# Designing a nanobody against a DUF2288 protein

The target is a DUF2288 domain-containing protein from Pseudomonadota.

Target sequence: MTEPIELMRAKLNTETAKTDWAELRPFFAKGQLIKVDNRLDLVDVAAHIAADDTESVREWMMSGQLVKLDDKTALDWEERKPAIWTVVLAPWILVQERGH

Starting nanobody, numbered sequentially along the chain: QVQLVESGGGSVQAGGSLRLSCAASGSISRILDMGWFRQAPGKEREGVAALYVYLGLTYYADSVKGRFTVSLDNAKNTVYLQMNSLKPEDTALYYCAASGRLPRRVLRPESYDYWGQGTQVTVSA

Modelled complex:
């Protein structure tokens, strides 16, 4: 059982924020937004990145569950203005649209 | 158990071009990104260019931006550094590096876990 992951998860859970697209737009322009698939727990993913879990991160990236925010999604979010949950792992901002 | 092998170094006159190659082998699953560093005599190793394959991002040191291009042949696990408009100040030992971590600081040597032996680039006036 990975206690460092669980401690990191608890910290990141308190740092998760709901953010409007307008606040994220400048970071999209810089390539700093990473979209997290709706099937994944945002805090869990952030904790594994912070813990340098290469295997998990690589698997998520290879399967398309962790990707740089693309232009199509950015346009969609600009138009719909949905609630977006974020976790900051500088220089990155992990983003996830609240699932439905 | 990642092995990085650089090639393509050599001597060229100012204004010329060179293409460096870095072939990665071994435990490739331990790699998320690759980059190029260089070290001139009497100076610290400095980042030149980085490629984050799965994020599709590239970064360049200001001193080489517009002149150098990093690219990847994913099928061959080989990263390239195309160096154009070379200057005497580009003379250095060039290293290929790889990391298994999502980078938190751009082009910093401490962010990289695996290193090649280096290839010499010499640019004469």
């Amino acid at each position: 059982m990975t206690e460092p992951i669980e401690l990191m998860r608890a910290k990141l859970n308190t740092e998760t924020a709901k953010t409007d697209w307008a606040e994220l737009r400048p970071f999209f322009a810089k390539g700093q937004l990473i979209k997290v698939d709706n099937r994944l727990d945002l805090v869990d993913v952030a904790a594994h990145i912070a813990a340098d879990d290469t295997e998990s991160v690589r698997e998520w990236m290879m399967s398309g569950q962790l990707v740089k925010l693309d232009d199509k999604t950015a346009l969609d979010w600009e138009e719909r203005k949905p609630a977006i949950w974020t976790v900051v792992l500088a220089p990155w901002i992990l983003v996830q649209e609240r699932g439905h | 158990q990642v092995q990085l092998v650089e090639s393509g170094g050599g001597s060229v006159q100012a204004g010329g071009s060179l293409r460096l190659s870095c072939a990665a082998s071994g435990s490739i699953s331990r790699i998320l990104d690759m980059g190029w560093f260089r070290q001139a005599p009497g100076k610290e190793r400095e980042g030149v260019a980085a490629l984050y394959v799965y994020l599709g991002l590239t970064y360049y040191a200001d001193s080489v931006k517009g002149r150098f291009t990093v690219s990847l042949d994913n099928a061959k696990n080989t990263v390239y550094l195309q160096m154009n408009s070379l200057k005497p100040e580009d003379t250095a030992l060039y290293y290929c590096a790889a990391s298994g971590r999502l980078p938190r600081r751009v082009l910093r040597p401490e962010s990289y876990d695996y290193w090649g032996q280096g290839t010499q680039v010499t640019v004469s006036a």

All structures and binding outcomes here are predictions from modeled interfaces, not measurements.

## Around the target's Ile34 and Met61

What does L32I+L55F+G100Q do to the starting design?

It ranks worse and is dropped. Originally, binder Leu32 rests against target Thr54, Val57 and Arg58, Leu55 meets target Ile34, Met61 and Trp92, and Gly100's backbone hydrogen-bonds to target Thr54. The variant has no reliable pose, so the cause is unclear.

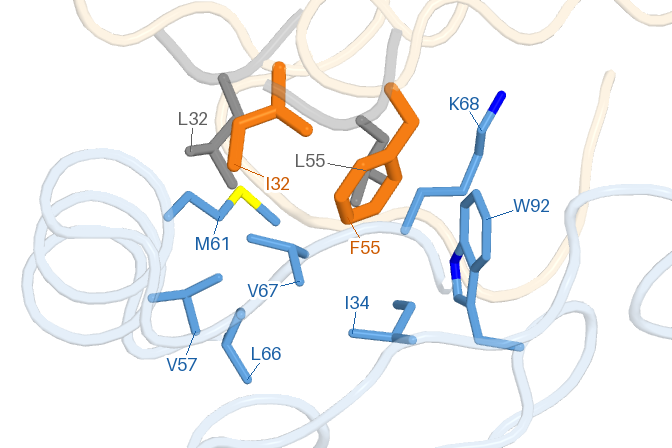
L55F and L32I near target Ile34, Val57, Met61 and Trp92, with old side chains gray, new ones orange and target residues blue. The close-ups each come from a single predicted structure, whose polar contacts are dashed; the discussion ignores those that don't recur across predictions.

How does D33S+L57I fare?

It is expected to help and becomes the running best. Binder residue 57 keeps target Lys68 but trades Trp92 for Ile34, which may suit isoleucine's branched shape. Position 33 makes no lasting contact either way. Binder Arg30 also gains a salt bridge to target Glu55, although Tyr54 and Gly100 lose hydrogen bonds.

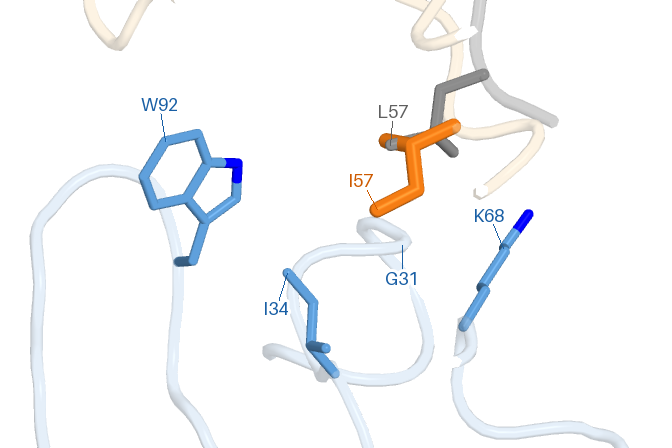
L57I near target Ile34, Lys68 and Trp92.

What happens with Y54I+I57W?

The pair is computed to be unfavorable and is discarded. Binder Ile54 keeps tyrosine's contacts with target Met61 and Met62, while Trp57 spreads onto the target's Gly31–Leu33 loop and Trp92. Binder Tyr52 and Tyr59 lose their hydrogen bonds to Trp92, perhaps displaced by the bulky ring.

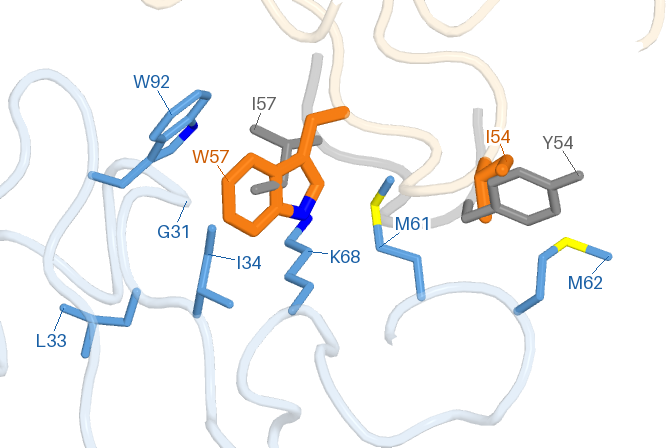
I57W and Y54I near target Leu33, Met61, Met62 and Trp92.

## CDR3 and the neighboring loops

What comes of S29G+L102Y?

It is expected to hurt and is set aside. Binder Ser29 only grazes target Arg58, whereas Leu102 lies against target Met61 and Trp92. Tyrosine might crowd that spot, but no dependable pose emerges to show it.

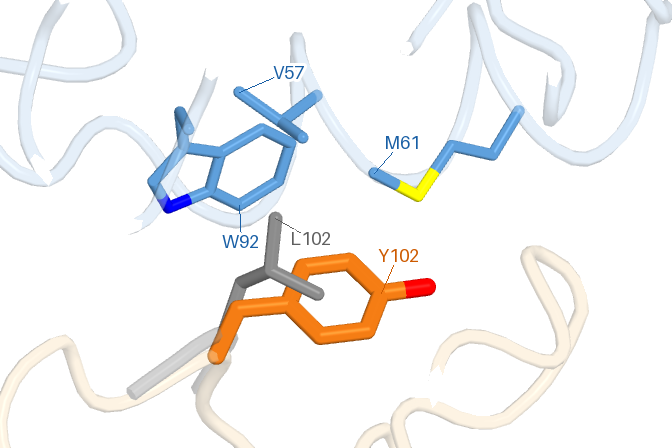
L102Y near target Val57, Met61 and Trp92.

And Y52E+R101Y?

This is predicted to be harmless but no improvement, so the running best stands. Binder Glu52 still touches target Trp92, without tyrosine's hydrogen bond. Tyr101 keeps target Thr54 and adds Asp52, so loss and gain may cancel.

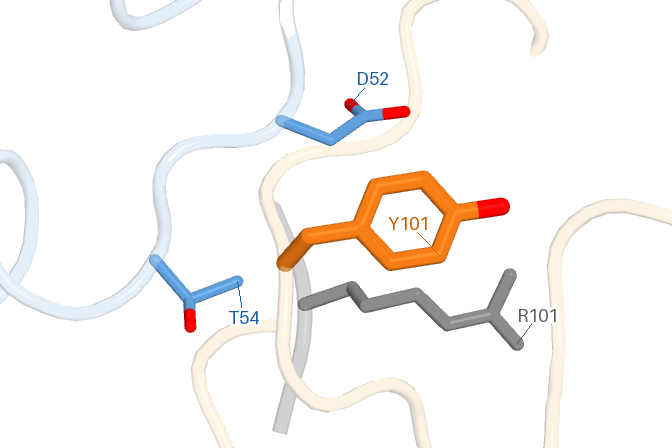
R101Y beside target Asp52 and Thr54.

What is the effect of Y54M+P103K?

It ranks far better and becomes the running best. Binder Met54 retains target Met61 and Met62, a flexible nonpolar side chain among its own kind. Position 103 moves from brushing target Trp92 to brushing Asp52. Binder Gly100 gains a backbone hydrogen bond to target Arg58, and Leu102 reaches target Ile49. Removing proline may let CDR3 resettle, though neither mutation is tested alone.

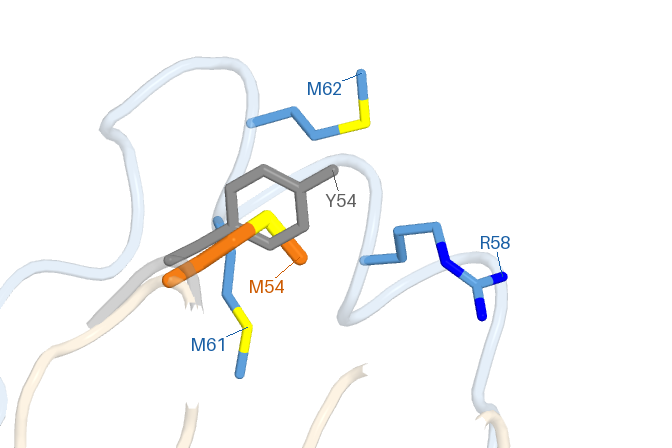
Y54M near target Arg58, Met61 and Met62.

How does L32F+G56A+R104S compare?

It is predicted to destabilize the complex greatly and is dropped. Binder Phe32 broadens its contacts, and position 56 stays marginal. Arg104 had lain along target Ile49, Leu89 and Trp92 while hydrogen-bonding to the Leu89 and Ala90 backbone. Short serine loses all this, the likeliest cause.

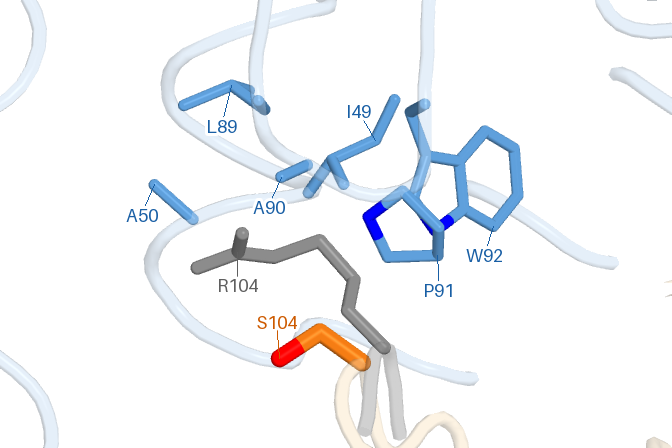
R104S near target Ile49, Leu89, Ala90 and Trp92.

What about Y59W+L102V+R104F?

This ranks far worse and is not kept. Binder Trp59 adds target Trp92 to its Pro91 contact, but Val102 retains only Val57 from leucine's broad patch around target Ile49 and Thr54. Phe104 preserves much of arginine's packing yet cannot donate its hydrogen bonds. Either loss could matter.

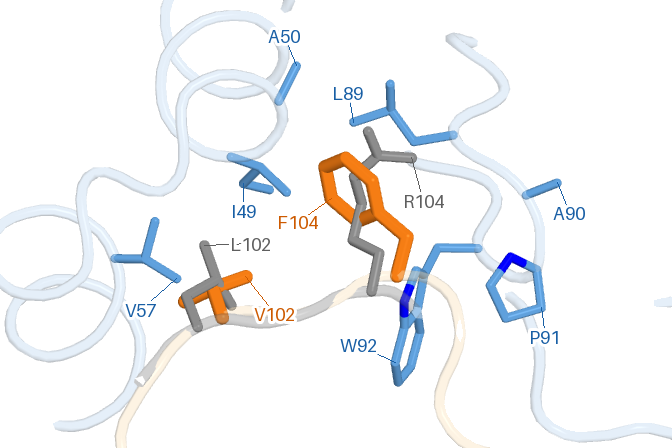
R104F and L102V near target Ile49, Val57, Leu89 and Trp92.

Where does L55F+R104Q land?

It is computed to be strongly unfavorable and is discarded. Binder Phe55 exchanges target Trp92 for Leu66, and Tyr52 loses its hydrogen bond to Trp92. Gln104 still bonds to the target's Ala90 backbone but leaves Ile49 and Leu89, suggesting that arginine's length matters too.

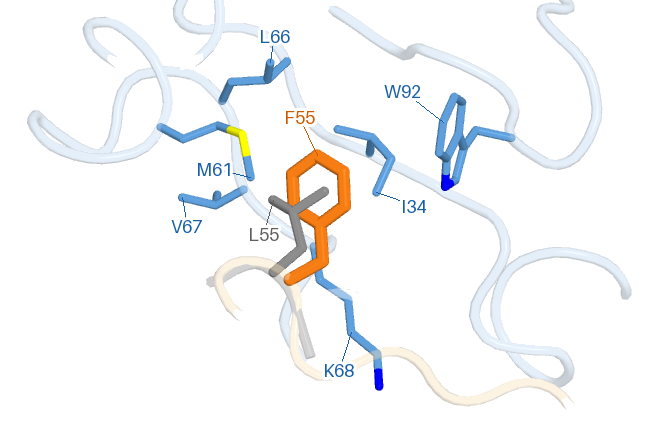
L55F near target Ile34, Met61, Leu66 and Trp92.

## The target's Trp92 and Arg58

What follows from L32G+Y52R?

The pair is predicted to be very harmful and is dropped, with no trustworthy pose. Glycine removes the binder side chain touching target Arg58, and arginine replaces the ring that hydrogen-bonds to target Trp92. Their separate effects are unknown.

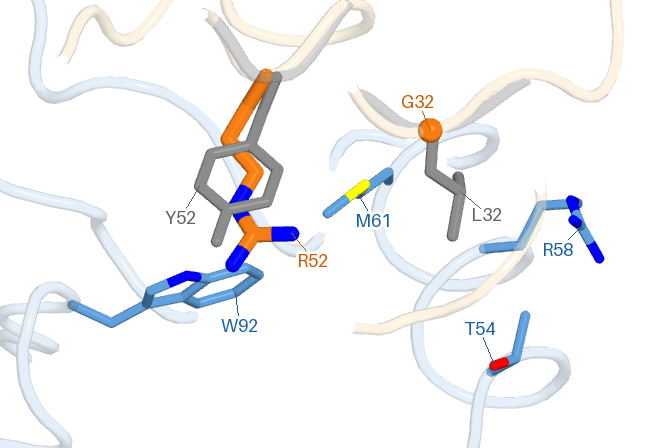
Y52R and L32G laid onto the earlier design's pose, near target Arg58 and Trp92.

What does L32M+I57L+R104K do?

It ranks worse and is set aside. Binder Met32 gains target Thr54 and Met61, and Leu57 keeps isoleucine's partners. Lys104 forms a salt bridge with target Asp52 and a hydrogen bond to Ile49's backbone, but abandons Leu89, Ala90 and Trp92. Positive charge alone apparently cannot replace arginine.

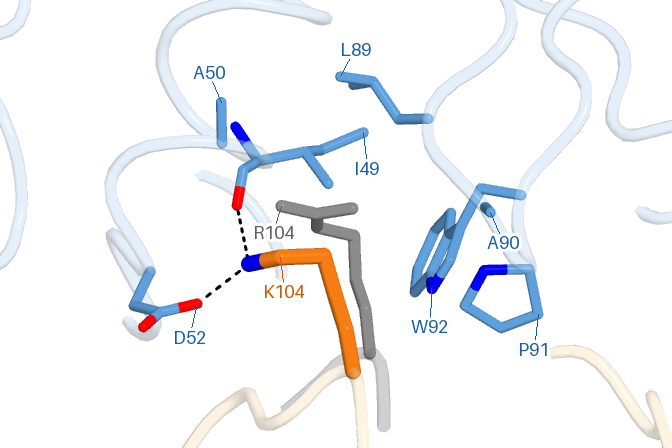
R104K near target Ile49, Asp52, Leu89 and Trp92.

How does Y52R+I57L turn out?

It is expected to hurt badly and is discarded. No reliable pose shows what becomes of binder Tyr52's bond to target Trp92, or Ile57's contacts with target Ile34 and Lys68. Both Arg52 variants behave this way, which casts suspicion on a long, positive side chain there.

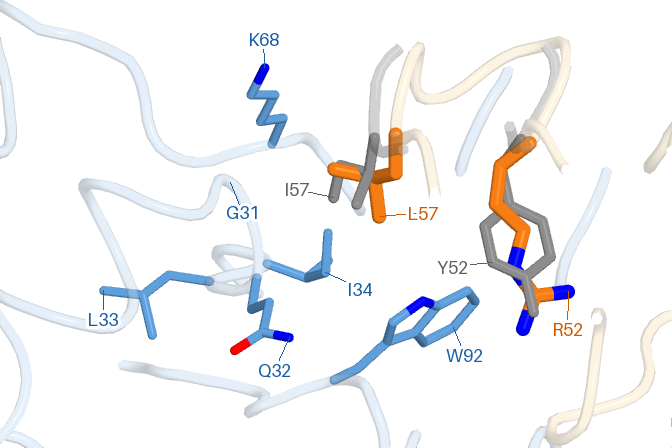
I57L and Y52R near target Ile34, Lys68 and Trp92.

What is the outcome of R30Q+L32Y+Y52V?

It ranks far worse and is dropped. Neutral binder Gln30 keeps the backbone bond to target Arg58 but loses the Glu55 salt bridge. Tyr32 shifts from target Arg58 to Met61 and Trp92, and small Val52 scarcely reaches Trp92. The lost polar contacts may outweigh the new packing.

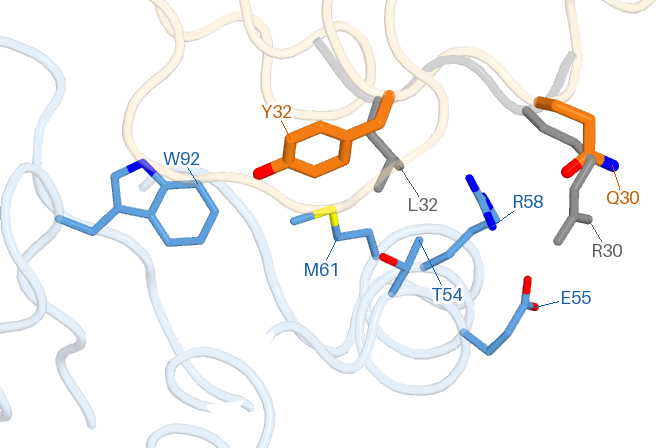
R30Q and L32Y near target Glu55, Arg58, Met61 and Trp92.

How does I28T+L32F+G100L perform?

It is predicted to stabilize the complex and becomes the running best. Where binder Leu32 met only target Arg58, Phe32 also covers Thr54, Val57, Met61 and Trp92, a largely nonpolar surface suited to its ring. Leu100 keeps the backbone bond to Arg58, and position 28 has no stable contact. Phe32 plausibly contributes, and its earlier poor showing came with Arg104 removed.

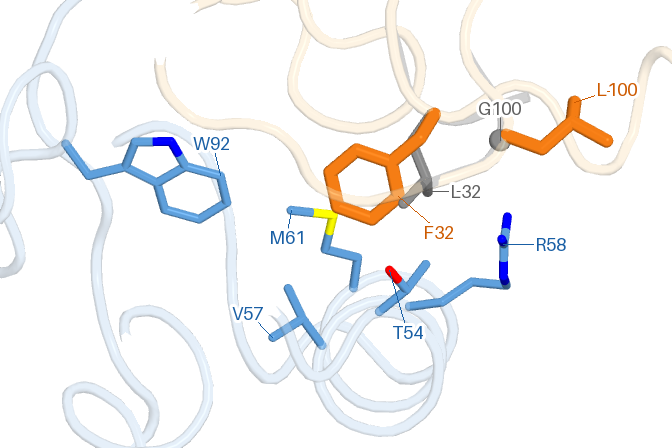
L32F and G100L near target Thr54, Val57, Arg58, Met61 and Trp92.

## From CDR2 to the target's Thr54 helix

What results from Y52F+I57A+R101K?

It is computed to be unfavorable and is not kept. Binder Phe52 still lies against target Trp92 but lacks the hydrogen-bonding hydroxyl. Ala57 loses target Ile34 and only skims Lys68, while position 101 remains peripheral. The CDR2 losses seem the likelier explanation.

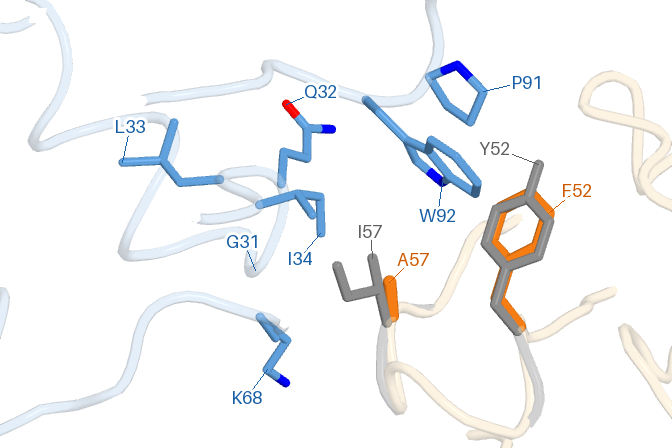
I57A and Y52F near target Ile34, Lys68, Pro91 and Trp92.

And what of R101M+L102T?

It is predicted to be very harmful and is dropped. Binder Met101 grazes target Thr54, as arginine did. Thr102 keeps the backbone bond to Thr54 but loses target Ile49 and Val57, pointing to a need for leucine's nonpolar reach.

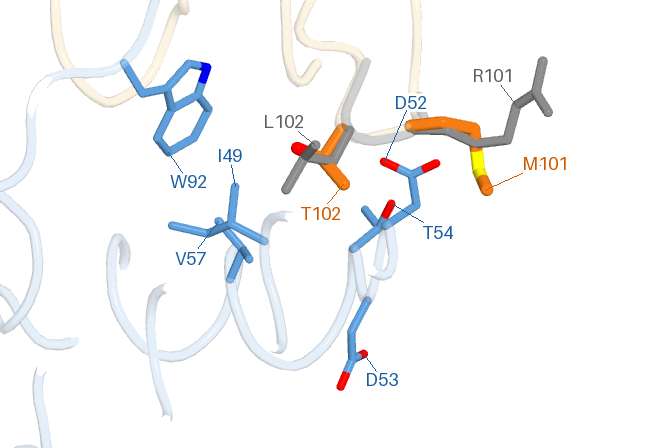
L102T and R101M near target Ile49, Thr54 and Val57.

What happens with F32Y+L100W+L102W?

It ranks far worse and is discarded. Binder Trp102 gains contacts, but Tyr32, now hydrogen-bonded to target Arg58, leaves Val57, Met61 and Trp92. Trp100 loses the backbone bond to Arg58, and Arg30 loses its hold on target Glu55 and Arg58. The added bulk may push CDR1 out of place.

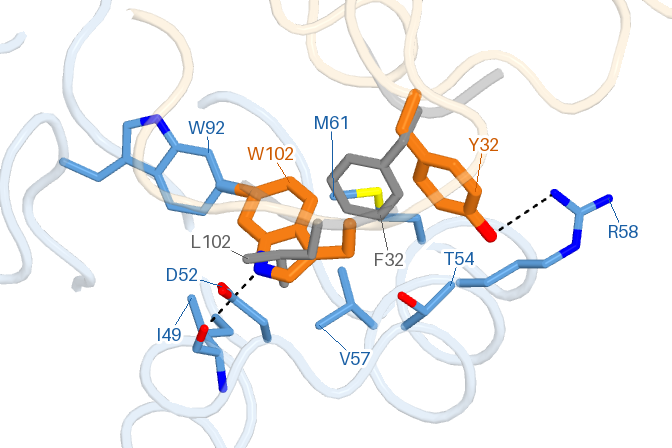
L102W and F32Y near target Ile49, Val57, Arg58 and Trp92.

How does L55Q+R101T+L102E fare?

It is expected to hurt greatly and is dropped, with no dependable pose. Polar glutamine replaces binder Leu55 among target Ile34, Met61, Val67 and Trp92. Glutamate replaces Leu102 near target Asp52, where it might be repelled. Thr101 alters only a glancing contact.

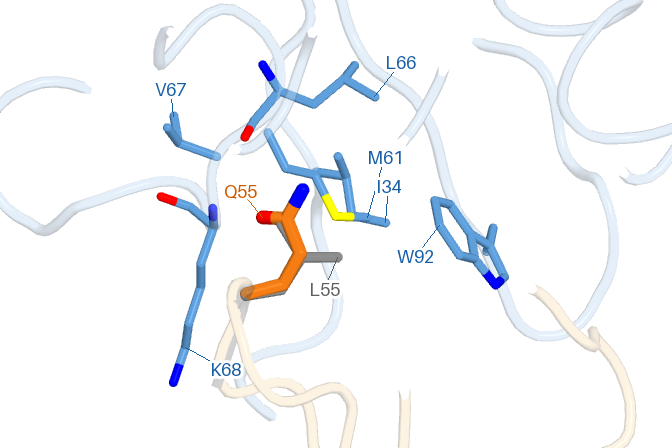
L55Q laid onto the earlier design's pose, near target Ile34, Met61, Val67 and Trp92.

## What this target wants

The overall best comes from the I28T+L32F+G100L round and also carries D33S+L57I and Y54M+P103K. It ranks far better than the start, with a confidently predicted interface.

Final sequence: QVQLVESGGGSVQAGGSLRLSCAASGSTSRIFSMGWFRQAPGKEREGVAALYVMLGITYYADSVKGRFTVSLDNAKNTVYLQMNSLKPEDTALYYCAASLRLKRRVLRPESYDYWGQGTQVTVSA

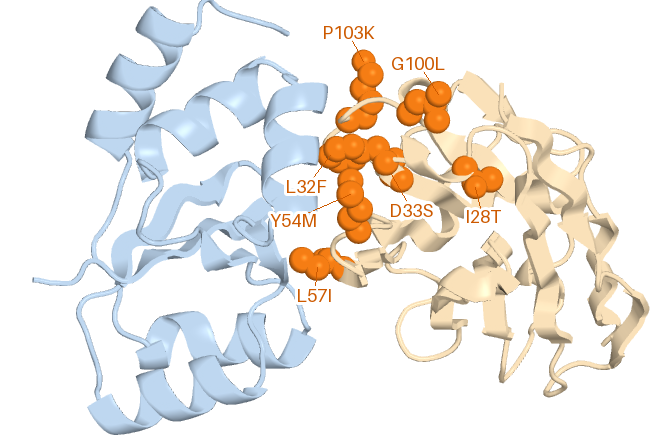
The final complex, target pale blue and binder pale orange, with side chains that differ from the start as orange spheres.

The predictions favor nonpolar binder side chains around the target's Val57, Met61 and Trp92: phenylalanine at 32, methionine at 54 and leucine at 55. They also favor isoleucine at 57 against target Ile34, and leucine at 102 against target Ile49 and Val57.

The favored polar contacts are binder Arg30 with target Glu55, Tyr52 with target Trp92, the backbone at 100 with target Arg58, and Arg104 with the target's Ala90 backbone. Every variant replacing Arg104 or Leu102 ranks worse.

The predictions argue against shrinking 102 or 104, putting arginine at 52, making the leucine sites polar, or adding large rings simply to gain contacts. Because mutations come in groups, each single-position preference remains an inference.